# Binding a helix, strand and loop surface on a phosphoribosyltransferase domain

A surface that mixes charged side chains, exposed backbone and small hydrophobic patches poses an awkward problem: a binder has to cover the greasy parts while replacing the water it strips from the polar ones. The site on this phosphoribosyltransferase domain-containing protein from Spirochaetota was such a surface, and a 70-residue minibinder met it with two helices.

Target sequence: MEKYYVSYNRIHSTMKDLAEQVKASGFEPDYIVAIGTGGFIPARMLKTNINRPILTVGIAYYDLNDNLMDHPHIIQWIDDADAKLKGKKLLLVDEVDDSRATIGYCLETLLTHNPEEIAVVVVHNKDKEKRGAIPPQVKRYFAGETMEDKWICYPWDADDILEHDKNC

Starting binder: SDYEDFLEAARQIMEYIKAKEKRLRELRAEAERRGGSGALLEEIEAVERQIRQAKINKLYPVEMARALQQ

Modelled complex:
């Protein structure tokens, strides 16, 4: 499978542009919700231009041996989520919409807390058949880039950032 | 209604696209006047990518609205 390398600078610029799109839409989140761990750095970059608190969730689709599970699992969730999220506007952030399974599961779980509205931001959307679905209550979905189904090499996964950047 | 919400989301993306297309024209005019600098050409490429992706992002609310008409 062909690899697609993305630099920190490109991601930073992409997150600034995504923040601009969210602002232009008139959506004013109360919280940024980052799907860990891949969503943490994108969410932090987004916060520079959408200065709202970041809440984190941990969701796994693979077990500790990298075997695909039947469905995503919650590893970590928001404390007192019903009270904290009720009536709130949420901006869900992940690095990639691959099969949409993790994002879809996270959205359904967030909706059980009765937020006012959820919008989605991803750095990359893979143009492929999706195993998961975005619930119809979600009115806004912003991808920084839509691309072929390639192996994305993110800089936060690199052991050697200088070597990583040569491939960008 | 959900249908109307999706149409409004699509309209908002169209306004963003129009603003970016105007910015792109300004940048291209500047490049013609000054010759393309590296930073200016990089900005042009970035705005071109933003427009392309926003057009794709608009498809989400359009497709959702179409689904609700069935």
């Amino acid at each position: 499978m062909e690899k697609y390398y993305v630099s920190y600078n490109r991601i930073h610029s992409t997150m600034k542009d995504l923040a601009e799109q969210v602002k232009a839409s008139g959506f004013e989140p109360d919280y940024i919700v980052a799907i860990g761990t891949g969503g943490f750095i994108p969410a932090r970059m987004l916060k520079t231009n959408i200065n709202r608190p970041i809440l984190t969730v941990g969701i796994a689709y693979y077990d500790l041996n990298d075997n695909l599970m039947d469905h995503p699992h919650i590893i970590q969730w928001i404390d007192d989520a019903d009270a904290k999220l009720k009536g709130k506007k949420l901006l869900l952030v992940d690095e990639v919409d691959d099969s949409r399974a993790t994002i879809g599961y996270c959205l359904e779980t967030l909706l059980t807390h009765n937020p006012e509205e959820i919008a989605v931001v991803v750095v990359h959307n893979k143009d492929k058949e999706k195993r998961g679905a975005i619930p119809p209550q979600v009115k806004r979905y912003f991808a920084g880039e839509t691309m072929e189904d390639k192996w994305i090499c993110y800089p936060w996964d690199a052991d050697d950032i200088l070597e990583h950047d040569k491939n960008c | 209604s959900d249908y109307e919400d999706f149409l409004e989301a699509a309209r908002q993306i169209m306004e963003y696209i129009k603003a970016k297309e105007k910015r792109l024209r300004e940048l291209r005019a500047e490049a013609e006047r000054r010759g393309g600098s590296g930073a200016l050409l990089e900005e042009i490429e970035a705005v071109e990518r933003q427009i392309r992706q926003a057009k794709i992002n608009k498809l989400y609310p359009v497709e959702m609205a179409r689904a609700l008409q069935q």

All structures and effects on binding here came from prediction, so they are presumably sensible estimates, but none was measured. Each trial altered the best design so far, called the parent.

## The rim at target Ser25

In trial 1, Q12Y was predicted to boost binding. On the binder's first helix, Gln12 had hydrogen-bonded to target Arg140 and the backbone of Ser25. Tyrosine gave up those bonds and simply rested against Ser25, while binder Phe6 gained contact with target Pro136, and binder Tyr60 with target Lys139. The benefit may have come from this seating on the loop. Tyr12 was carried forward.

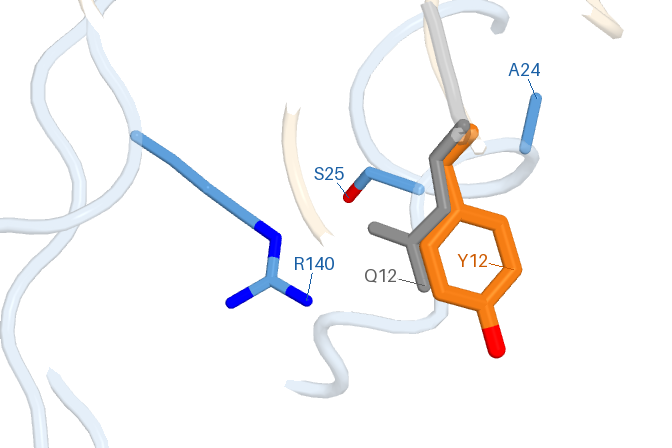
Q12Y, with the old side chain in gray, the new one in orange, and target Ala24, Ser25 and Arg140 in blue. In every panel, a dashed line is a polar contact in that particular model; the description keeps to bonds found in a majority of the models.

## The loop from target Ile134 to Lys139

Trial 2, P61Y, gave a far poorer predicted binder. Pro61, in the binder's second helix, had only grazed target Lys139, and with tyrosine there the binder could not be placed reliably. Perhaps there was no room for a ring, or the helix needed the shape that proline imposed.

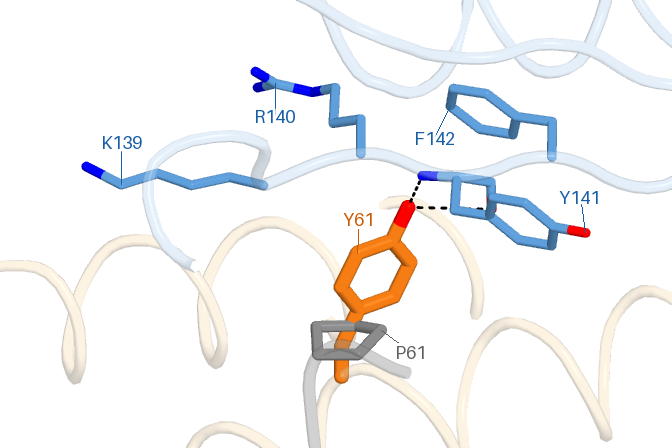
P61Y beside target Lys139, Arg140, Tyr141 and Phe142.

F6E, in trial 3, was expected to hurt badly. Binder Phe6 had lain against target Pro136 and Lys139, and the glutamate variant yielded no trustworthy complex. A proline ring and a lysine's hydrocarbon stem offer nonpolar surface, probably a poor home for a carboxylate despite the positive charge nearby.

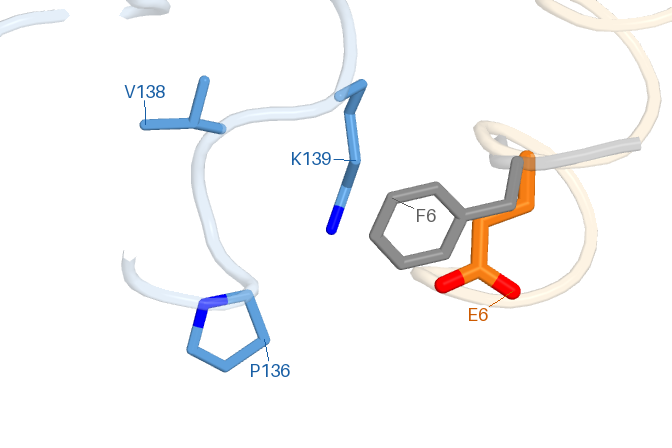
F6E laid onto the parent's pose, with target Pro136, Val138 and Lys139.

The predicted effect of Y60W in trial 4 was strongly negative. Binder Tyr60 had nestled among target Ile134, Lys139 and Tyr141 and hydrogen-bonded to the Val138 backbone. Tryptophan kept most of this, including the bond, but exchanged Lys139 for Arg140. That modest difference hardly explained the size of the penalty, though the larger ring may have fitted awkwardly.

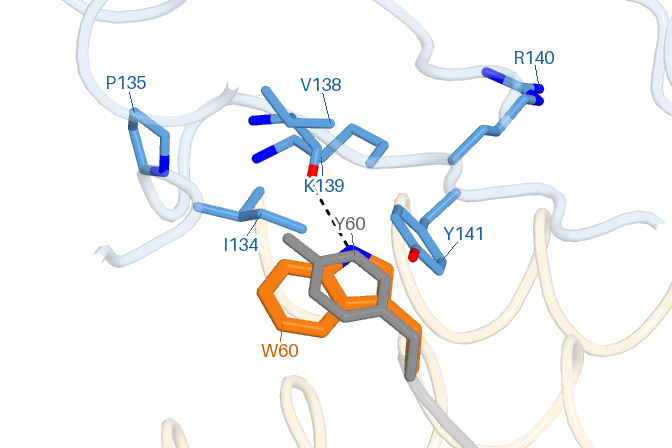
Y60W among target Ile134, Val138, Lys139, Arg140 and Tyr141.

In trial 5, F6Y was predicted to diminish binding sharply. The binder's ring stayed against target Lys139, but its packing with Pro136 gave way to a hydrogen bond to that residue's backbone. As with glutamate, a polar group seemed a poor substitute for nonpolar contact here.

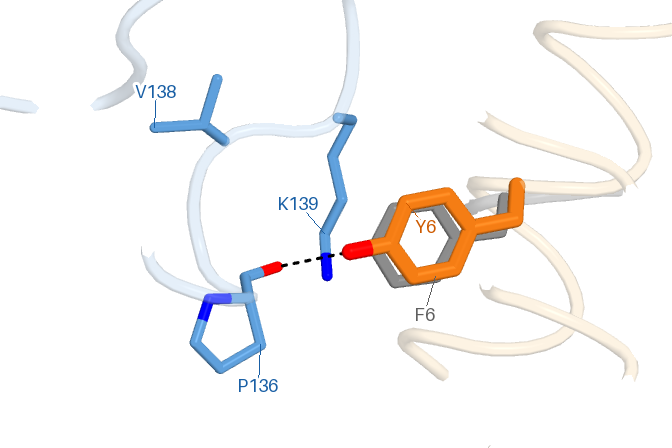
F6Y next to target Pro136, Val138 and Lys139.

D2T made a poorer predicted binder in trial 6. Asp2, near the binder's amino terminus, had leaned on target Lys139 and formed a salt bridge with it. Neutral threonine scarcely reached the lysine, and the loop contacts that binder Phe6 and Tyr60 had gained in trial 1 disappeared.

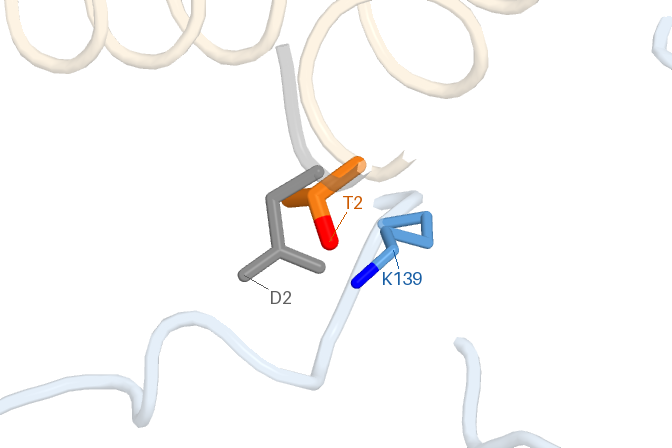
D2T and target Lys139.

Trial 7, D2E, was also expected to hurt. Glutamate preserved the charge yet lost the salt bridge to target Lys139, and binder Phe6 came away from target Pro136. Taken with threonine, this suggested that the position needed both a carboxylate and the shorter reach of aspartate.

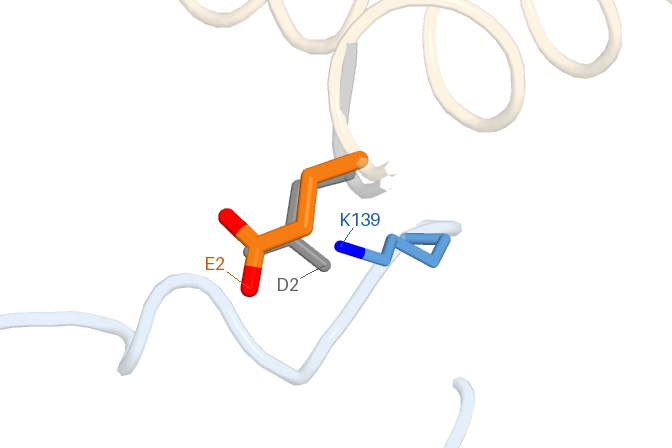
D2E and target Lys139.

## The target helix around Glu20

For Y16L, in trial 8, the predicted effect was negative. Binder Tyr16 had stretched across target Glu20 and Gln21 and hydrogen-bonded to Asp17. Leucine retained only Gln21, and binder Tyr60 lost touch with target Lys139. A shorter side chain without a hydroxyl presumably covered this polar helix less well.

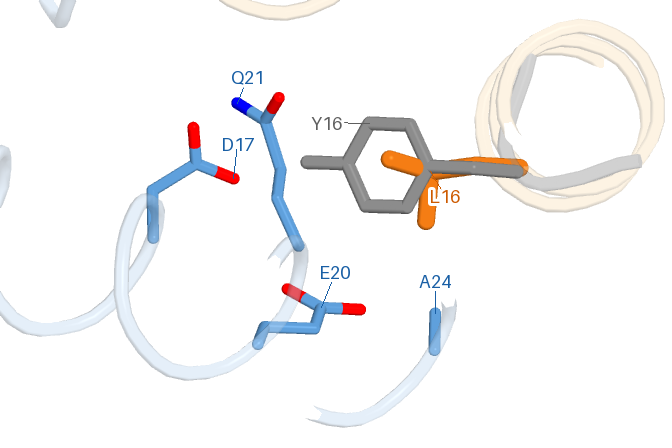
Y16L facing target Asp17, Glu20, Gln21 and Ala24.

## Around target Lys139 and Ser25

In trial 9, D5W was predicted to diminish binding greatly. Binder Asp5 had sat against target Lys139, where a small acidic group complements the positive charge. With tryptophan the binding arrangement became uncertain, so added bulk and lost charge both remained possible causes.

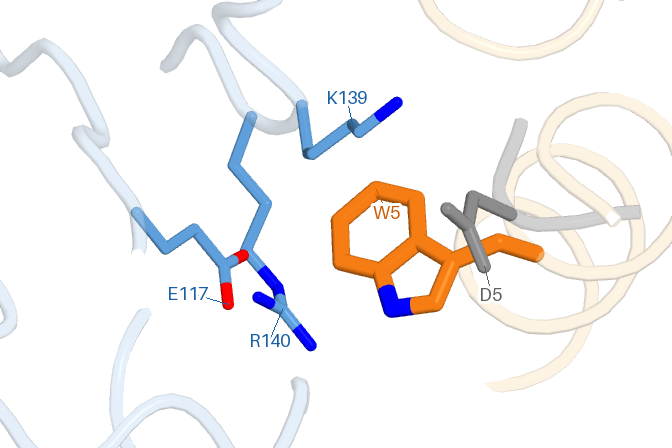
D5W near target Glu117, Lys139 and Arg140.

Y60Q, in trial 10, produced a much poorer predicted binder. No dependable complex emerged. Glutamine can donate a hydrogen bond, as binder Tyr60 had done to target Val138, but it lacks the flat ring that had met Ile134, Lys139 and Tyr141.

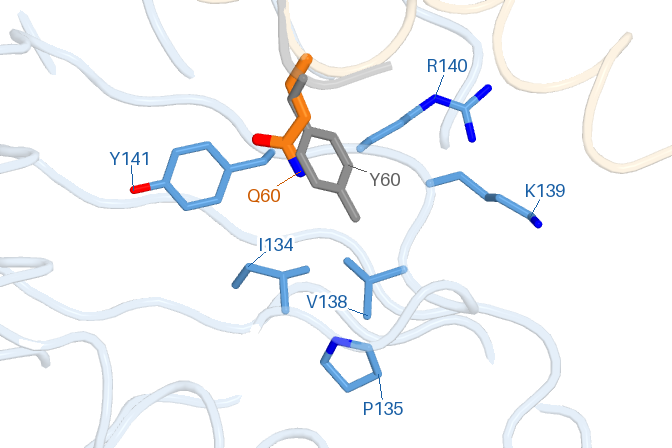
Y60Q among target Ile134, Val138, Lys139 and Tyr141.

In trial 11, Y12N was expected to help. Asparagine lay against target Ser25 just as tyrosine had. Elsewhere, target Asp17 swapped its hydrogen bond from binder Tyr16 to binder Gln50, and binder Arg49 stopped pressing against target Arg10. The local contacts did not explain the gain, which may have reflected these distant adjustments. This variant became the parent.

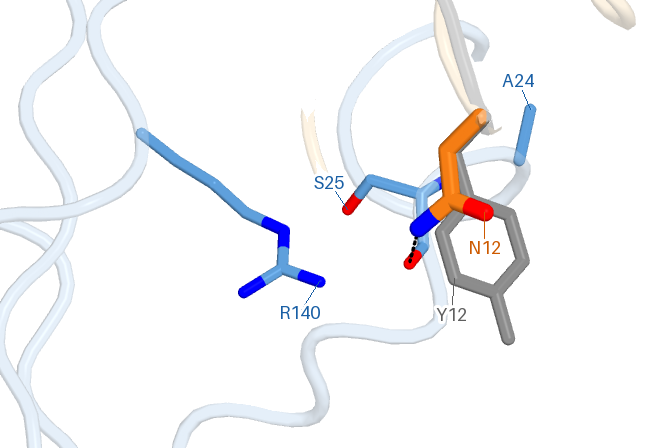
Y12N beside target Ala24, Ser25 and Arg140.

## The target strand at Phe142 and the helix alongside

Trial 12, A9Y, had a strongly negative predicted effect. Binder Ala9 had only brushed target Lys139 and Arg140. Tyrosine engaged both, along with Ser25 and Phe142, and hydrogen-bonded to the Tyr141 backbone. However, binder Phe6 lost target Pro136, binder Asn57 lost target Phe142, and binder Gln50 lost its bond to target Asp17. The ring probably won its contacts by displacing more useful ones.

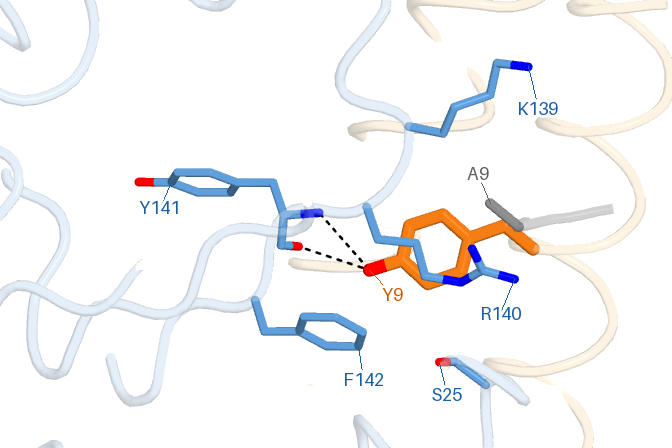
A9Y with target Ser25, Lys139, Arg140, Tyr141 and Phe142.

A46N left predicted binding about the same in trial 13. Binder Ala46 had made no consistent contact, and asparagine merely skimmed target Ser13 and Asp17, while binder Arg49 returned to target Arg10. The position appeared peripheral, and the change was not kept.

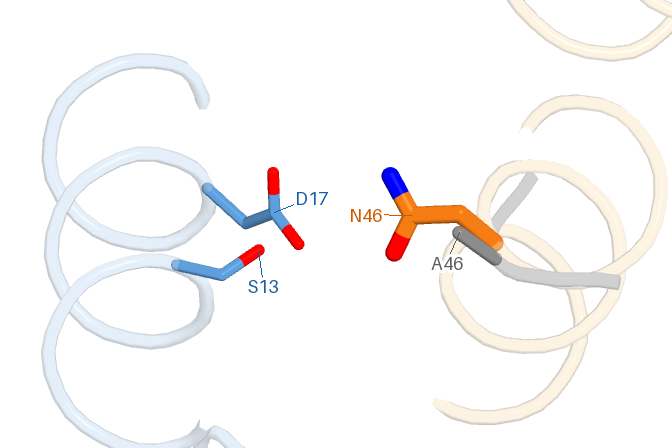
A46N near target Ser13 and Asp17.

In trial 14, A9Y/L41Q/Q50N was expected to hurt severely. Binder residue 41 had no lasting target contact in either form, and Asn50 preserved the hydrogen bond of Gln50 to target Asp17. Binder Tyr9 again lodged against the strand, and the Phe6 and Asn57 contacts lost in trial 12 vanished again, although binder Asp5 and Lys20 gained salt bridges. That resemblance pointed to A9Y as the likely cause.

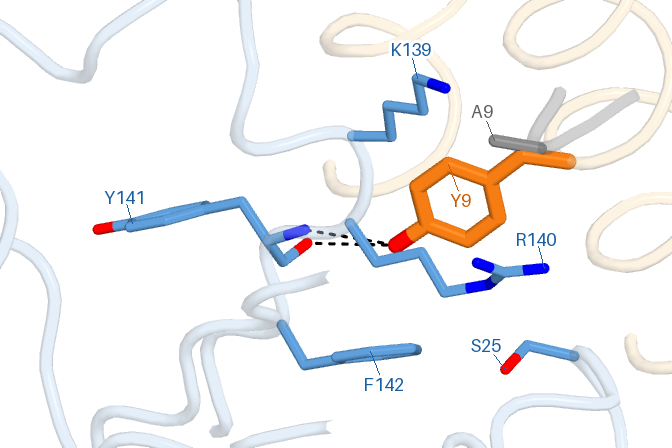
A9Y from the combined change, with target Ser25, Lys139, Arg140, Tyr141 and Phe142.

P61W, in trial 15, was a far poorer predicted binder. Where binder Pro61 had lightly touched target Lys139, tryptophan left the complex poorly defined. This echoed tyrosine, without distinguishing crowding from an altered helix.

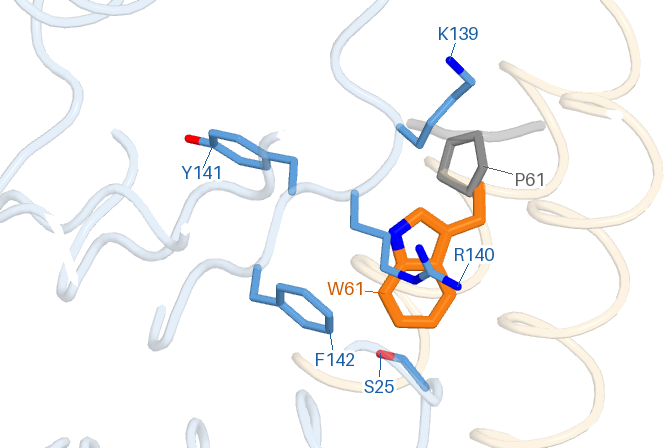
P61W with target Ser25, Lys139, Arg140, Tyr141 and Phe142.

In trial 16, N57V was predicted to diminish binding steeply. Binder Asn57 had linked the target's helix and strand, hydrogen-bonding to Gln21 and the Ala143 backbone while touching Phe142. The variant had no convincing placement, plausibly because valine's side chain can make neither bond.

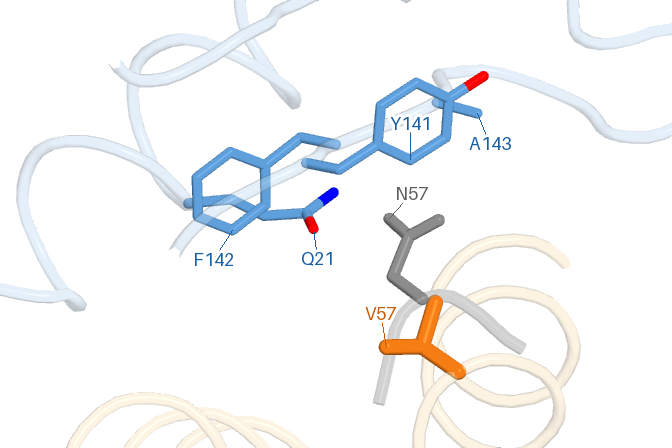
N57V laid onto the parent's pose, with target Gln21, Tyr141, Phe142 and Ala143.

## The target loop at Val138 and Lys139

The predicted effect of Y60V in trial 17 was heavily negative. The binder could not be positioned with confidence, and valine was presumably too short to replace tyrosine against target Ile134 and Tyr141, with no side-chain donor for Val138. Tryptophan, glutamine and valine together implied that tyrosine's particular shape and hydroxyl suited this spot.

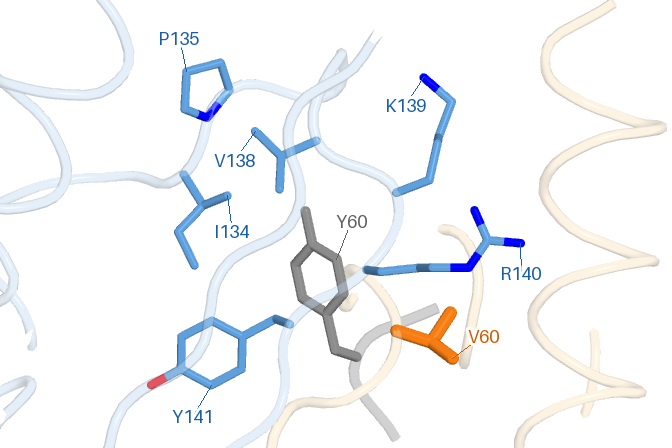
Y60V laid onto the parent's pose, with target Ile134, Val138, Lys139 and Tyr141.

Trial 18, D5Y, was expected to hurt greatly. Tyrosine still lay against target Lys139, and binder Tyr16 regained its bond to target Asp17, so the contacts offered little explanation. As with tryptophan, losing a negative charge beside the lysine may have mattered.

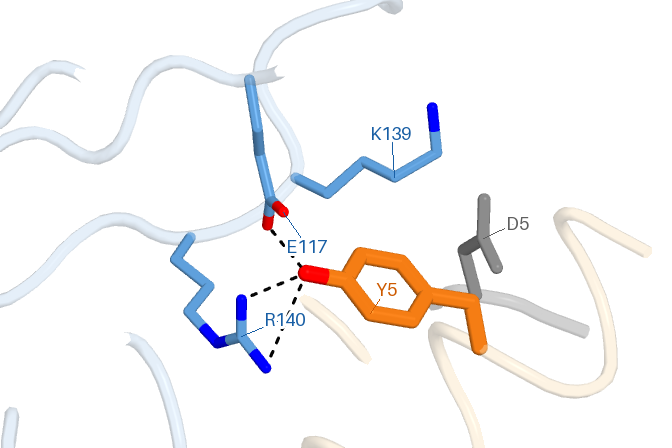
D5Y near target Glu117, Lys139 and Arg140.

## The charges around target Arg10 and Asp17

In trial 19, E8R/R49E/Q50N was predicted to boost binding. Binder Glu8 had made glancing contact with target Arg140, whereas Arg8 had no steady partner. Reversing the charge at binder position 49 removed a like-charge pairing with target Arg10 but introduced one with Glu145. Binder Asn50 kept the hydrogen bond to target Asp17, which also gained a hydrogen bond from binder Tyr16 and a salt bridge from binder Lys20. Meanwhile, binder Gln53 lost its hold on target Ala143 and its bond to the Thr146 side chain. Better pairing around Asp17 may have outweighed those losses, but no single change could take the credit. All three were kept.

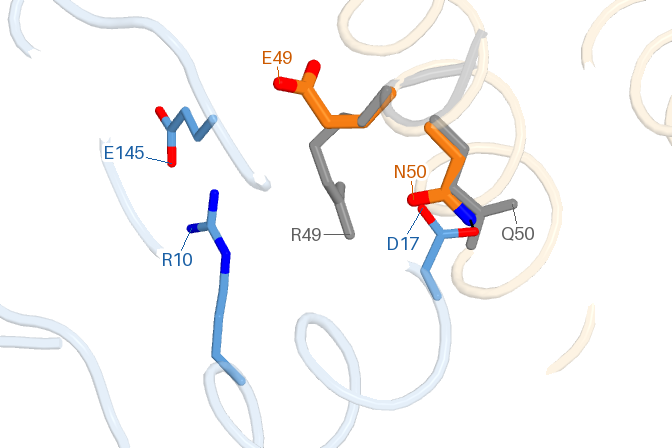
Q50N and R49E with target Arg10, Asp17 and Glu145.

## The whole interface

The best design came from trial 19 and was a far better predicted binder than the start, with a confidently modelled interface. Its net changes were E8R/Q12N/R49E/Q50N.

Final binder: SDYEDFLRAARNIMEYIKAKEKRLRELRAEAERRGGSGALLEEIEAVEENIRQAKINKLYPVEMARALQQ

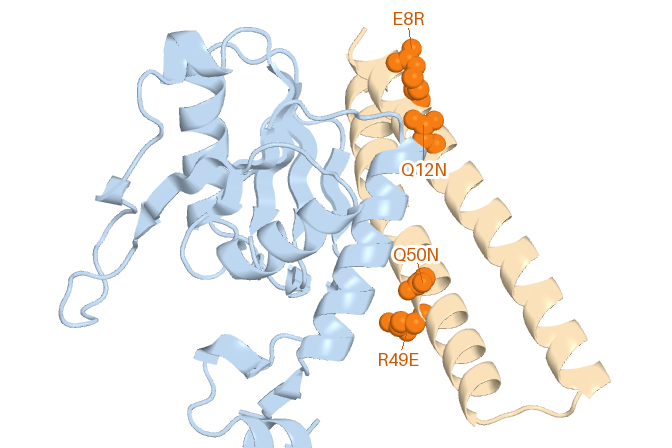
The final complex, with the target in pale blue, the binder in pale orange and side chains that differ from the start as orange spheres.

At the target's loop, the predictions favored keeping the binder's original residues: aspartates at positions 2 and 5 beside Lys139, a nonpolar phenylalanine at 6 over Pro136, and tyrosine at 60, combining ring packing with a bond to the Val138 backbone. Along the target's helix and strand they favored polar side chains of suitable reach: asparagine at 57 between Gln21 and Ala143, tyrosine at 16 across the helix, and asparagine at 12 by Ser25. Binder Lys20 and Asn50 partnered target Asp17 in the best design, though neither was tested alone.

The predictions argued against large aromatics at binder positions 5, 9 and 61, polar groups at 6, and even conservative swaps at 2 and 60. Extra contacts were no guarantee of better predicted binding when they disturbed the existing fit against the loop and strand.